User: The target is bacterial redox-active disulfide protein 2.

Target sequence: MEIKILGTGCSKCQKLAEATNAAAQALNLDYQLTKVTDIEKIMAYNVMSTPALVVDEQIKLTGRLASVDEIMTLLKSHTA

Starting binder: SMTVLKLVQLIIGEYKEAVEEYDPNSEASFQFLKEMLESITENAGKIVRLLRRNGFSEELTQEIERELKRIRAEMIRKLEAN

Predicted complex (target, then binder):
């Protein structure tokens, strides 16, 4: 499972990455998390806002934070 | 397009917030601002290029370029005052 956090590295970006790591670890997933900070690469996803959570090239969340529990639900739905 | 401008303005806001929230007594805050300096340094020219390629006026593009340079200079000043 390839997880990407799109954003410049702002506070919300770091919080989203931490919650996503916690969620994936709680599910015992085999995953890699990458922070994408290059604006040209971010724009290639056509997101309207940052931070963004991307799982296996699918945009799951943009422009807000999410709890560990919400992210666990998103990750479970992705693998279902 | 307006999507490009909205994202650029949000990102400028994030760089400004990093400067405004900087705590010189926090090692974590120092490392965060240092990372944001690297980010704005890498992205400033790319932002200007994106605006021009998307047909925004030279007046708006220059205003944004000047603001990014000002923010970057303030990051440097805060990090050097440590």
């Amino acid at each position: 499972m390839e997880i990407k956090i799109l954003g410049t590295g702002c506070s919300k970006c770091q919080k989203l990455a931490e919650a996503t790591n916690a969620a994936a670890q709680a599910l015992n997933l085999d995953y890699q998390l990458t922070k994408v900070t290059d604006i040209e690469k971010i724009m290639a996803y056509n997101v309207m806002s940052t931070p963004a959570l991307v799982v296996d090239e699918q945009i799951k969340l943009t422009g807000r934070l999410a709890s560990v529990d919400e992210i666990m639900t998103l990750l479970k739905s992705h693998t279902a | 397009s307006m999507t490009v401008l909205k994202l650029v303005q949000l990102i400028i806001g994030e760089y400004k917030e990093a400067v405004e929230e900087y705590d010189p007594n926090s090692e974590a805050s120092f490392q965060f601002l240092k990372e944001m300096l690297e980010s704005i340094t890498e992205n400033a020219g790319k932002i200007v290029r994106l605006l021009r390629r998307n047909g925004f006026s030279e007046e708006l593009t220059q205003e944004i370029e000047r603001e990014l340079k000002r923010i970057r200079a303030e990051m440097i000043r805060k990090l050097e005052a440590n």

All structures and binding effects here are computed predictions, not laboratory measurements.

Binder M36 rests against target C10. Does M36->V improve predicted binding?

Model: No, it is on a par, so the start remains the reference. The shorter valine only grazes target G9, which binder F32 now also touches.

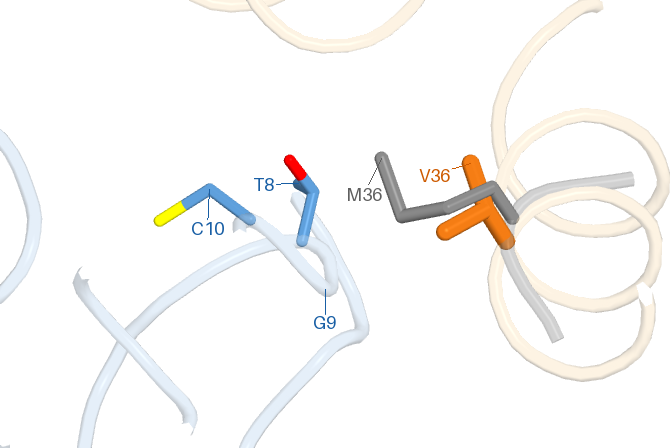
M36->V, with the old side chain in gray, the new in orange, and target T8, G9 and C10 in blue. Dashes in these pictures mark polar contacts in a single prediction; the text goes by what most predictions agree on, which may be fewer bonds.

User: Binder E14 hydrogen-bonds to target T8 and touches C10, while binder S39 bonds to T8's backbone. How does E14->D/S39->T compare in predicted affinity?

Model: It outperforms the reference and replaces it. Those contacts persist, and T39 also meets target T37. A shorter acid or threonine's extra methyl may tighten the fit.

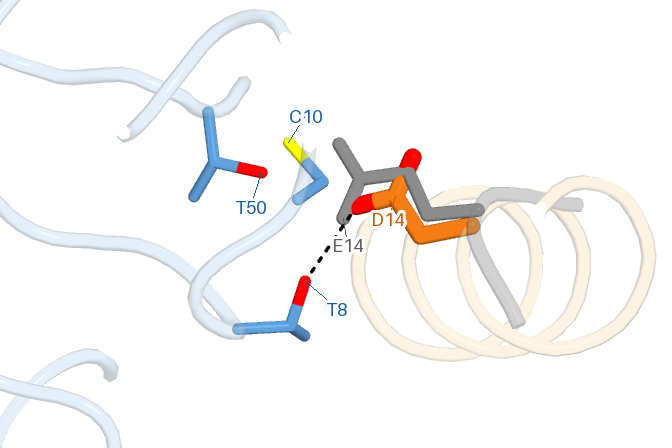
E14->D beside target T8, C10 and T50.

User: Binder L7 touches target M43 and S49, and binder Y15 touches target T8. Is L7->V/Y15->L a gain or a loss?

Model: Seemingly a loss for predicted binding. V7 keeps only target M43, and L15 has no lasting contact. Both smaller side chains may lack reach.

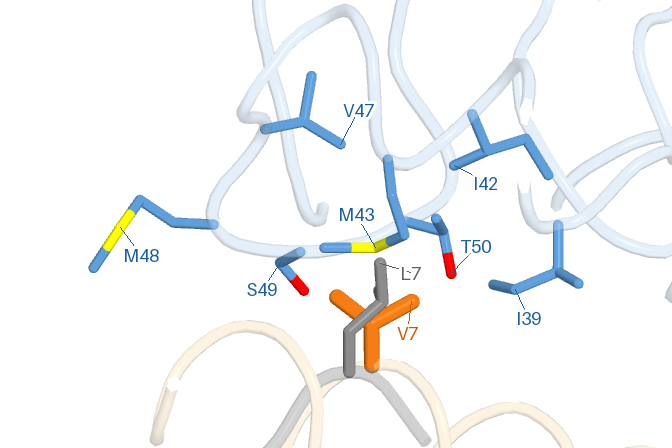
L7->V near target I39, M43 and S49.

User: Binder Y15 leans on target T8, and binder R53 brushes target E40. Does Y15->V/R53->E destabilize the association?

Model: Yes, the modelled association is less stable. Neither new residue holds a contact, and binder L7 and M36 lose packing. Removing the ring or placing an acid near target E40 could be responsible.

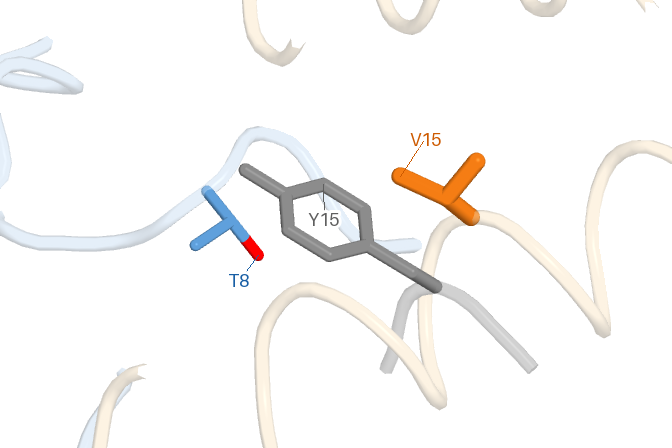
Y15->V with target T8.

User: Does Y15->L alone, replacing the ring against target T8, push predicted affinity up or down?

Model: Down. Leucine loses that contact, suggesting that tyrosine's reach matters in this design.

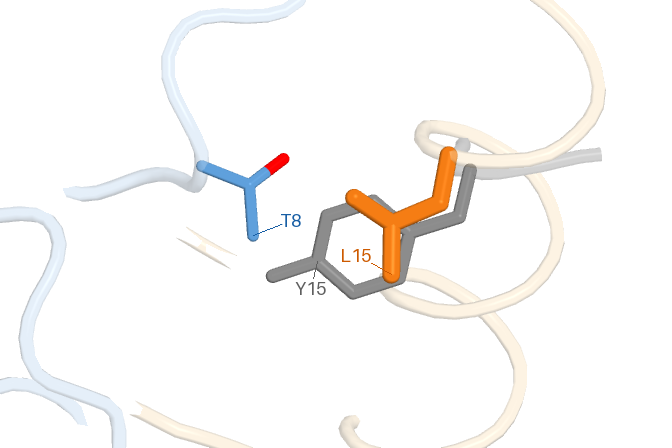
Y15->L with target T8.

User: Binder L10 touches target S49, and binder F32 covers target C10, S11 and Q14. L10->N/F32->Q would impair recognition. True?

Model: Not true; predicted recognition improves, making this the reference. N10 keeps target S49 and hydrogen-bonds to T50's backbone and side chain, while Q32 retains only target C10. The amide's new bonds may explain the gain, though neither swap is isolated.

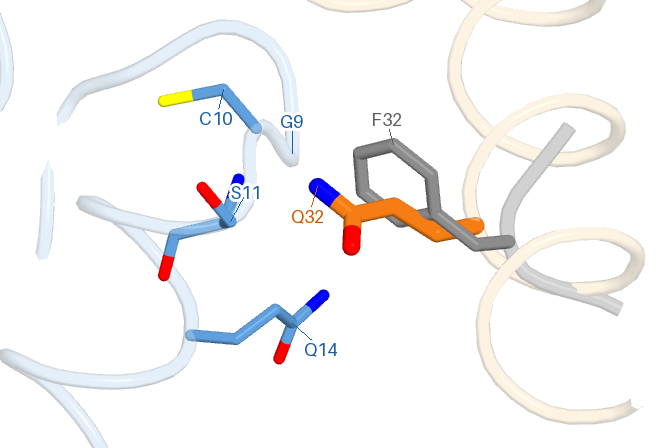
F32->Q near target C10, S11 and Q14.

User: Binder E35 hydrogen-bonds to target Q14. Binder T39 bonds to target T8's backbone and touches T8 and T37. Does E35->K/T39->N improve predicted binding?

Model: Yes, and both swaps carry forward. K35 only skims target Q14, while N39 bridges the backbones of target T8 and T37. Either that bridge or the charge reversal could help.

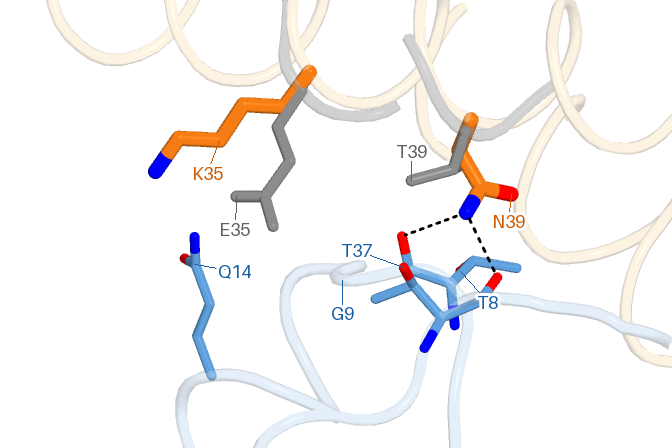
E35->K/T39->N with target T8, Q14 and T37.

User: With binder K35 just reaching target Q14, how does K35->R compare in predicted affinity?

Model: It matches the reference closely and is not kept. Arginine merely brushes target G9 and Q14, so the two positive side chains seem interchangeable.

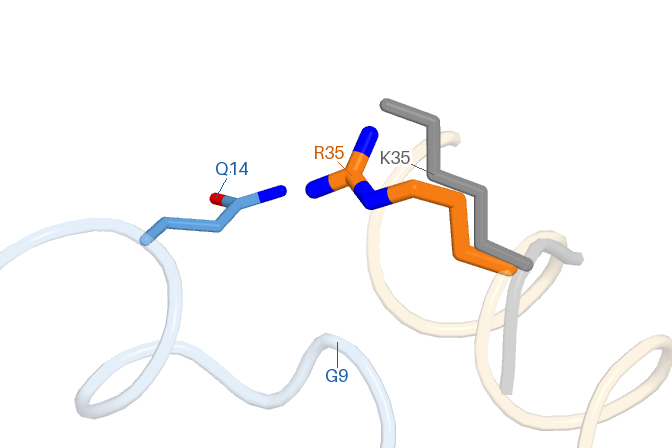
K35->R near target G9 and Q14.

User: Binder M36 lies against target T8 and C10. Binder K46 salt-bridges target D38 and touches E40. Is M36->R/K46->R a gain or a loss?

Model: A large predicted loss. R36 hydrogen-bonds to target T8 and R46 keeps the salt bridge, but binder T3 loses target M43 and binder Y15 loses target T8. Burying a bulky charge against the loop may cost more than the bonds repay.

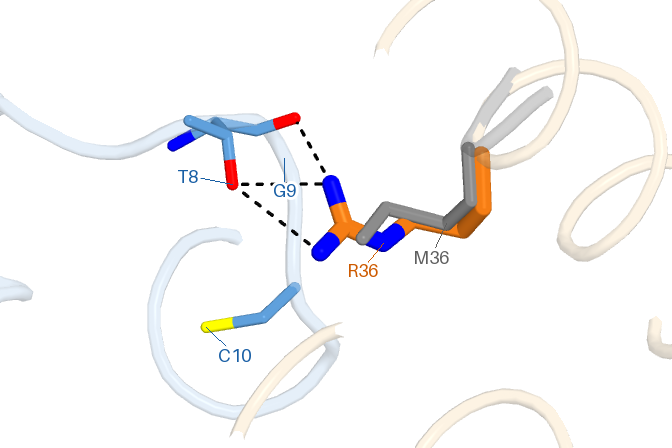
M36->R beside target T8, G9 and C10.

User: Binder K6 touches target M48, and binder N39 bonds to the backbones of target T8 and T37. Does K6->I/N39->L make the association less stable?

Model: Yes, far less stable in the prediction. I6 still meets target M48, but L39 only rests against target T37. Leucine's side chain cannot hydrogen-bond, which probably leaves that backbone unsatisfied.

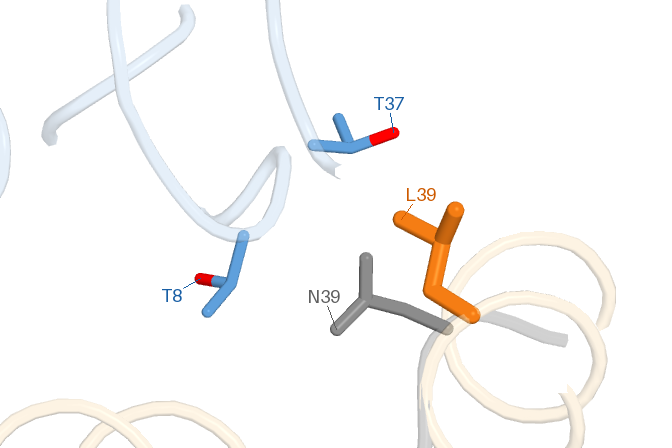
N39->L beside target T8 and T37.

User: Binder I11 sits against target T8 and I39, and binder M36 against target T8 and C10. Which way does I11->Q/M36->N move predicted affinity?

Model: Down. Q11 adds hydrogen bonds to target T8 and T50, but N36 hardly reaches the target, and binder Y15's contact and N39's bond with target T8 disappear. Polar groups may substitute poorly for nonpolar packing here.

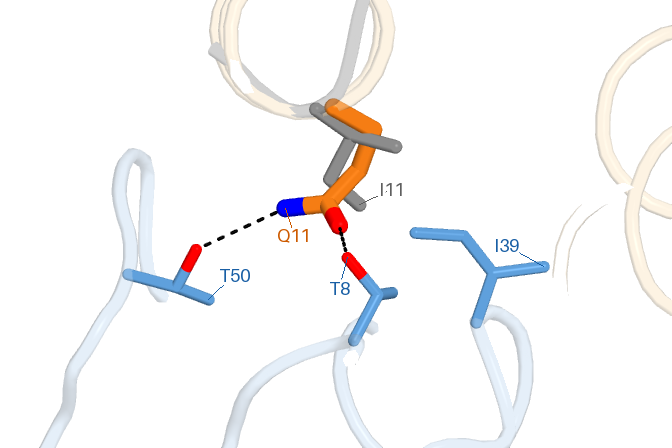
I11->Q among target T8, I39 and T50.

User: Binder T3 touches target M43, N46 and M48. Binder D14 bonds to target T8 and touches C10. T3->A/D14->E would impair recognition. True?

Model: Not true; predicted recognition stays steady, and the reference stands. A3 keeps only target M48, while E14 adds bonds to target T50 and T8's backbone. The changes may offset each other.

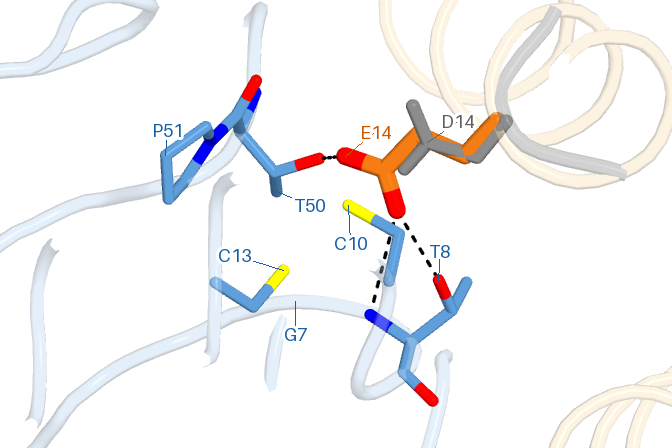
D14->E near target T8, C10 and T50.

User: Binder N39 bridges target T8 and T37. Does N39->T improve predicted binding?

Model: No, it is on a par, so N39 stays. Threonine keeps the backbone bond to target T8 and simply touches T37. This suggests the earlier paired gain owes more to E35->K.

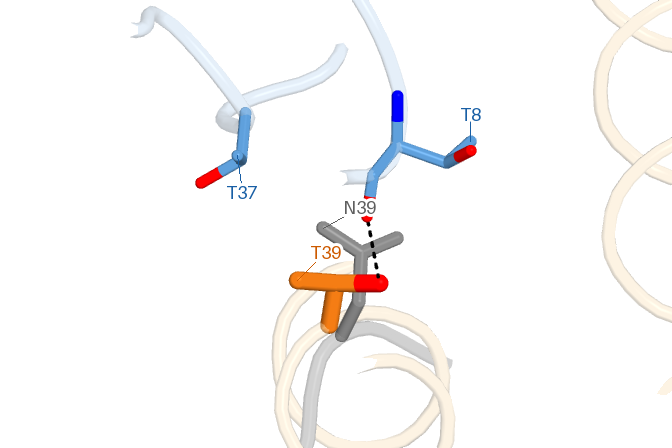
N39->T beside target T8 and T37.

User: Binder I11 contacts target T8 and I39. How does I11->F compare in predicted affinity?

Model: It outperforms the reference and takes its place. The ring keeps both contacts and reaches target I42, probably filling the hydrophobic patch better, even though binder Y15 loses target T8.

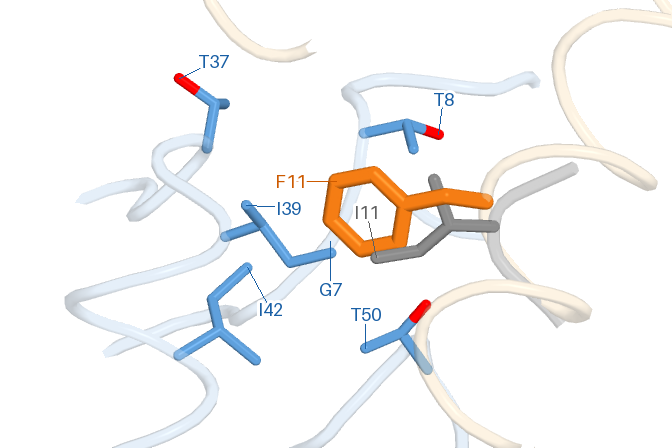
I11->F among target T8, I39 and I42.

User: Binder T3 meets target M43, N46 and M48, and binder F11 meets target T8, I39 and I42. Is T3->F/F11->Q a gain or a loss?

Model: Seemingly a loss in modelled binding. F3 gives up target M43, and Q11 loses target I42 while bonding to T50. Reduced hydrophobic contact is a likely cause.

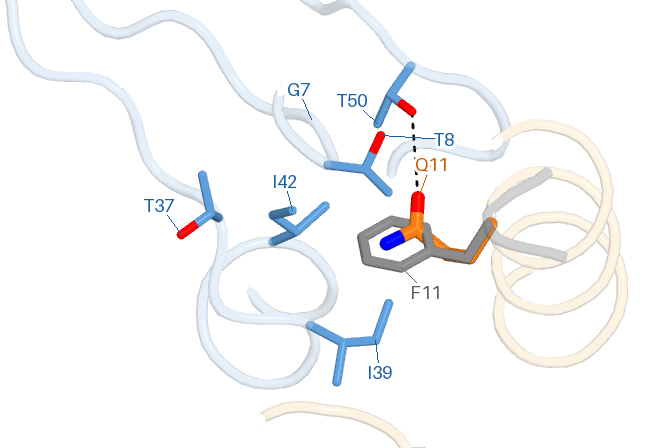
F11->Q near target I39, I42 and T50.

User: Binder L7 nestles against target I39, I42 and M43, and binder R49 salt-bridges target E40. Does L7->H/R49->Q destabilize the association?

Model: Yes, predicted stability falls. H7 bonds to target V47's backbone but loses I42, the salt bridge vanishes, and binder T3 loses its contacts. Either swap could be responsible.

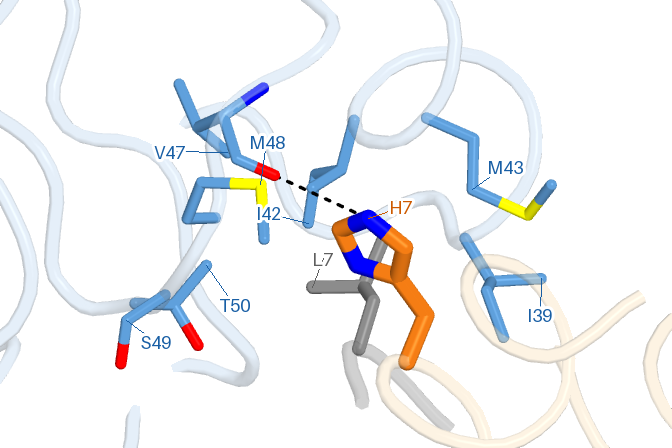
L7->H near target I39, I42, M43 and V47.

User: Binder E21 has no consistent partner, while binder L50 touches target I39, E40 and M43. Does E21->N/L50->Y push predicted affinity up or down?

Model: Down. N21 remains out of contact, Y50 keeps only target M43, and binder T3 and L7 lose some packing. Tyrosine may be too bulky against this helix.

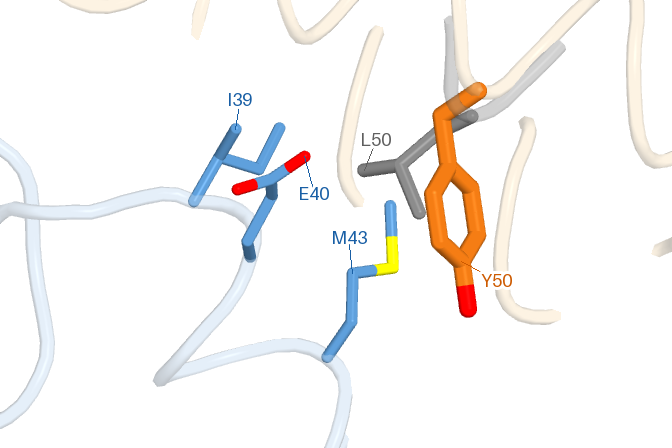
L50->Y beside target I39, E40 and M43.

User: Binder N39 bonds to the target backbone at T8 and T37. N39->S would impair recognition. True?

Model: Not true; predicted recognition holds steady, and the reference stays. Serine keeps the bond to target T8, apparently the one that matters.

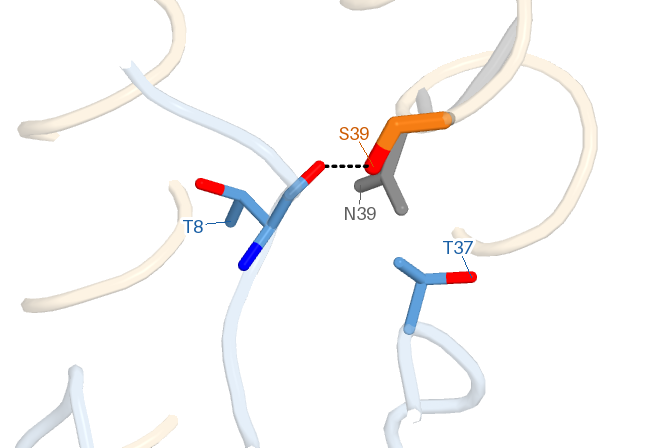
N39->S beside target T8 and T37.

User: Binder D14 bonds to target T8 and touches C10, and binder Q32 bonds to target G9's backbone. Does D14->L/Q32->T improve predicted binding?

Model: No, it is level, and neither swap is kept. L14 touches target C10, and T32 grazes target C10 and S11. The lost bonds may be dispensable, or offset by a new one from binder N10 to target S49.

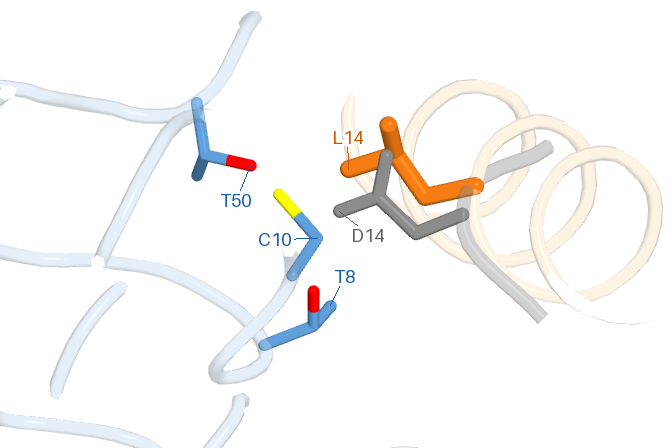
D14->L near target T8, C10 and T50.

User: Which design is best overall, and what does this target want?

Model: The design carrying L10->N/I11->F/E14->D/F32->Q/E35->K/S39->N is predicted to bind far better than the start: SMTVLKLVQNFIGDYKEAVEEYDPNSEASFQQLKKMLENITENAGKIVRLLRRNGFSEELTQEIERELKRIRAEMIRKLEAN

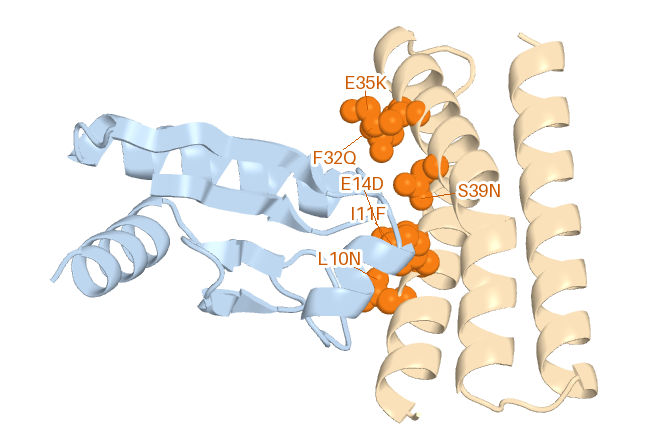
The final complex, with the target pale blue, the binder pale orange and side chains changed from the start as orange spheres.

The predictions favor hydrophobic cover over target I39, I42 and M43. Phenylalanine at binder position 11 has the clearest support, and leucines at 7 and 50 also appear to suit this patch.

Along the target's loops, they favor a compact hydrogen-bonding side chain at binder position 39, whether asparagine, threonine or serine, and probably binder N10 facing target T50. Binder N43, never varied, bonds to the backbone of target T37 and I39. Binder K46, R49 and R53 complement acidic target D38 and E40, and a positive residue seems useful at binder position 35. Binder positions 14 and 32 look tolerant.

The predictions disfavor trimming binder Y15 to leucine, at least alongside I11. Paired swaps also argue, less certainly, against glutamine at binder position 11, histidine at 7, tyrosine at 50 and removing the positive charges near target E40. The largest predicted losses come in the designs with arginine at binder position 36 or leucine at 39.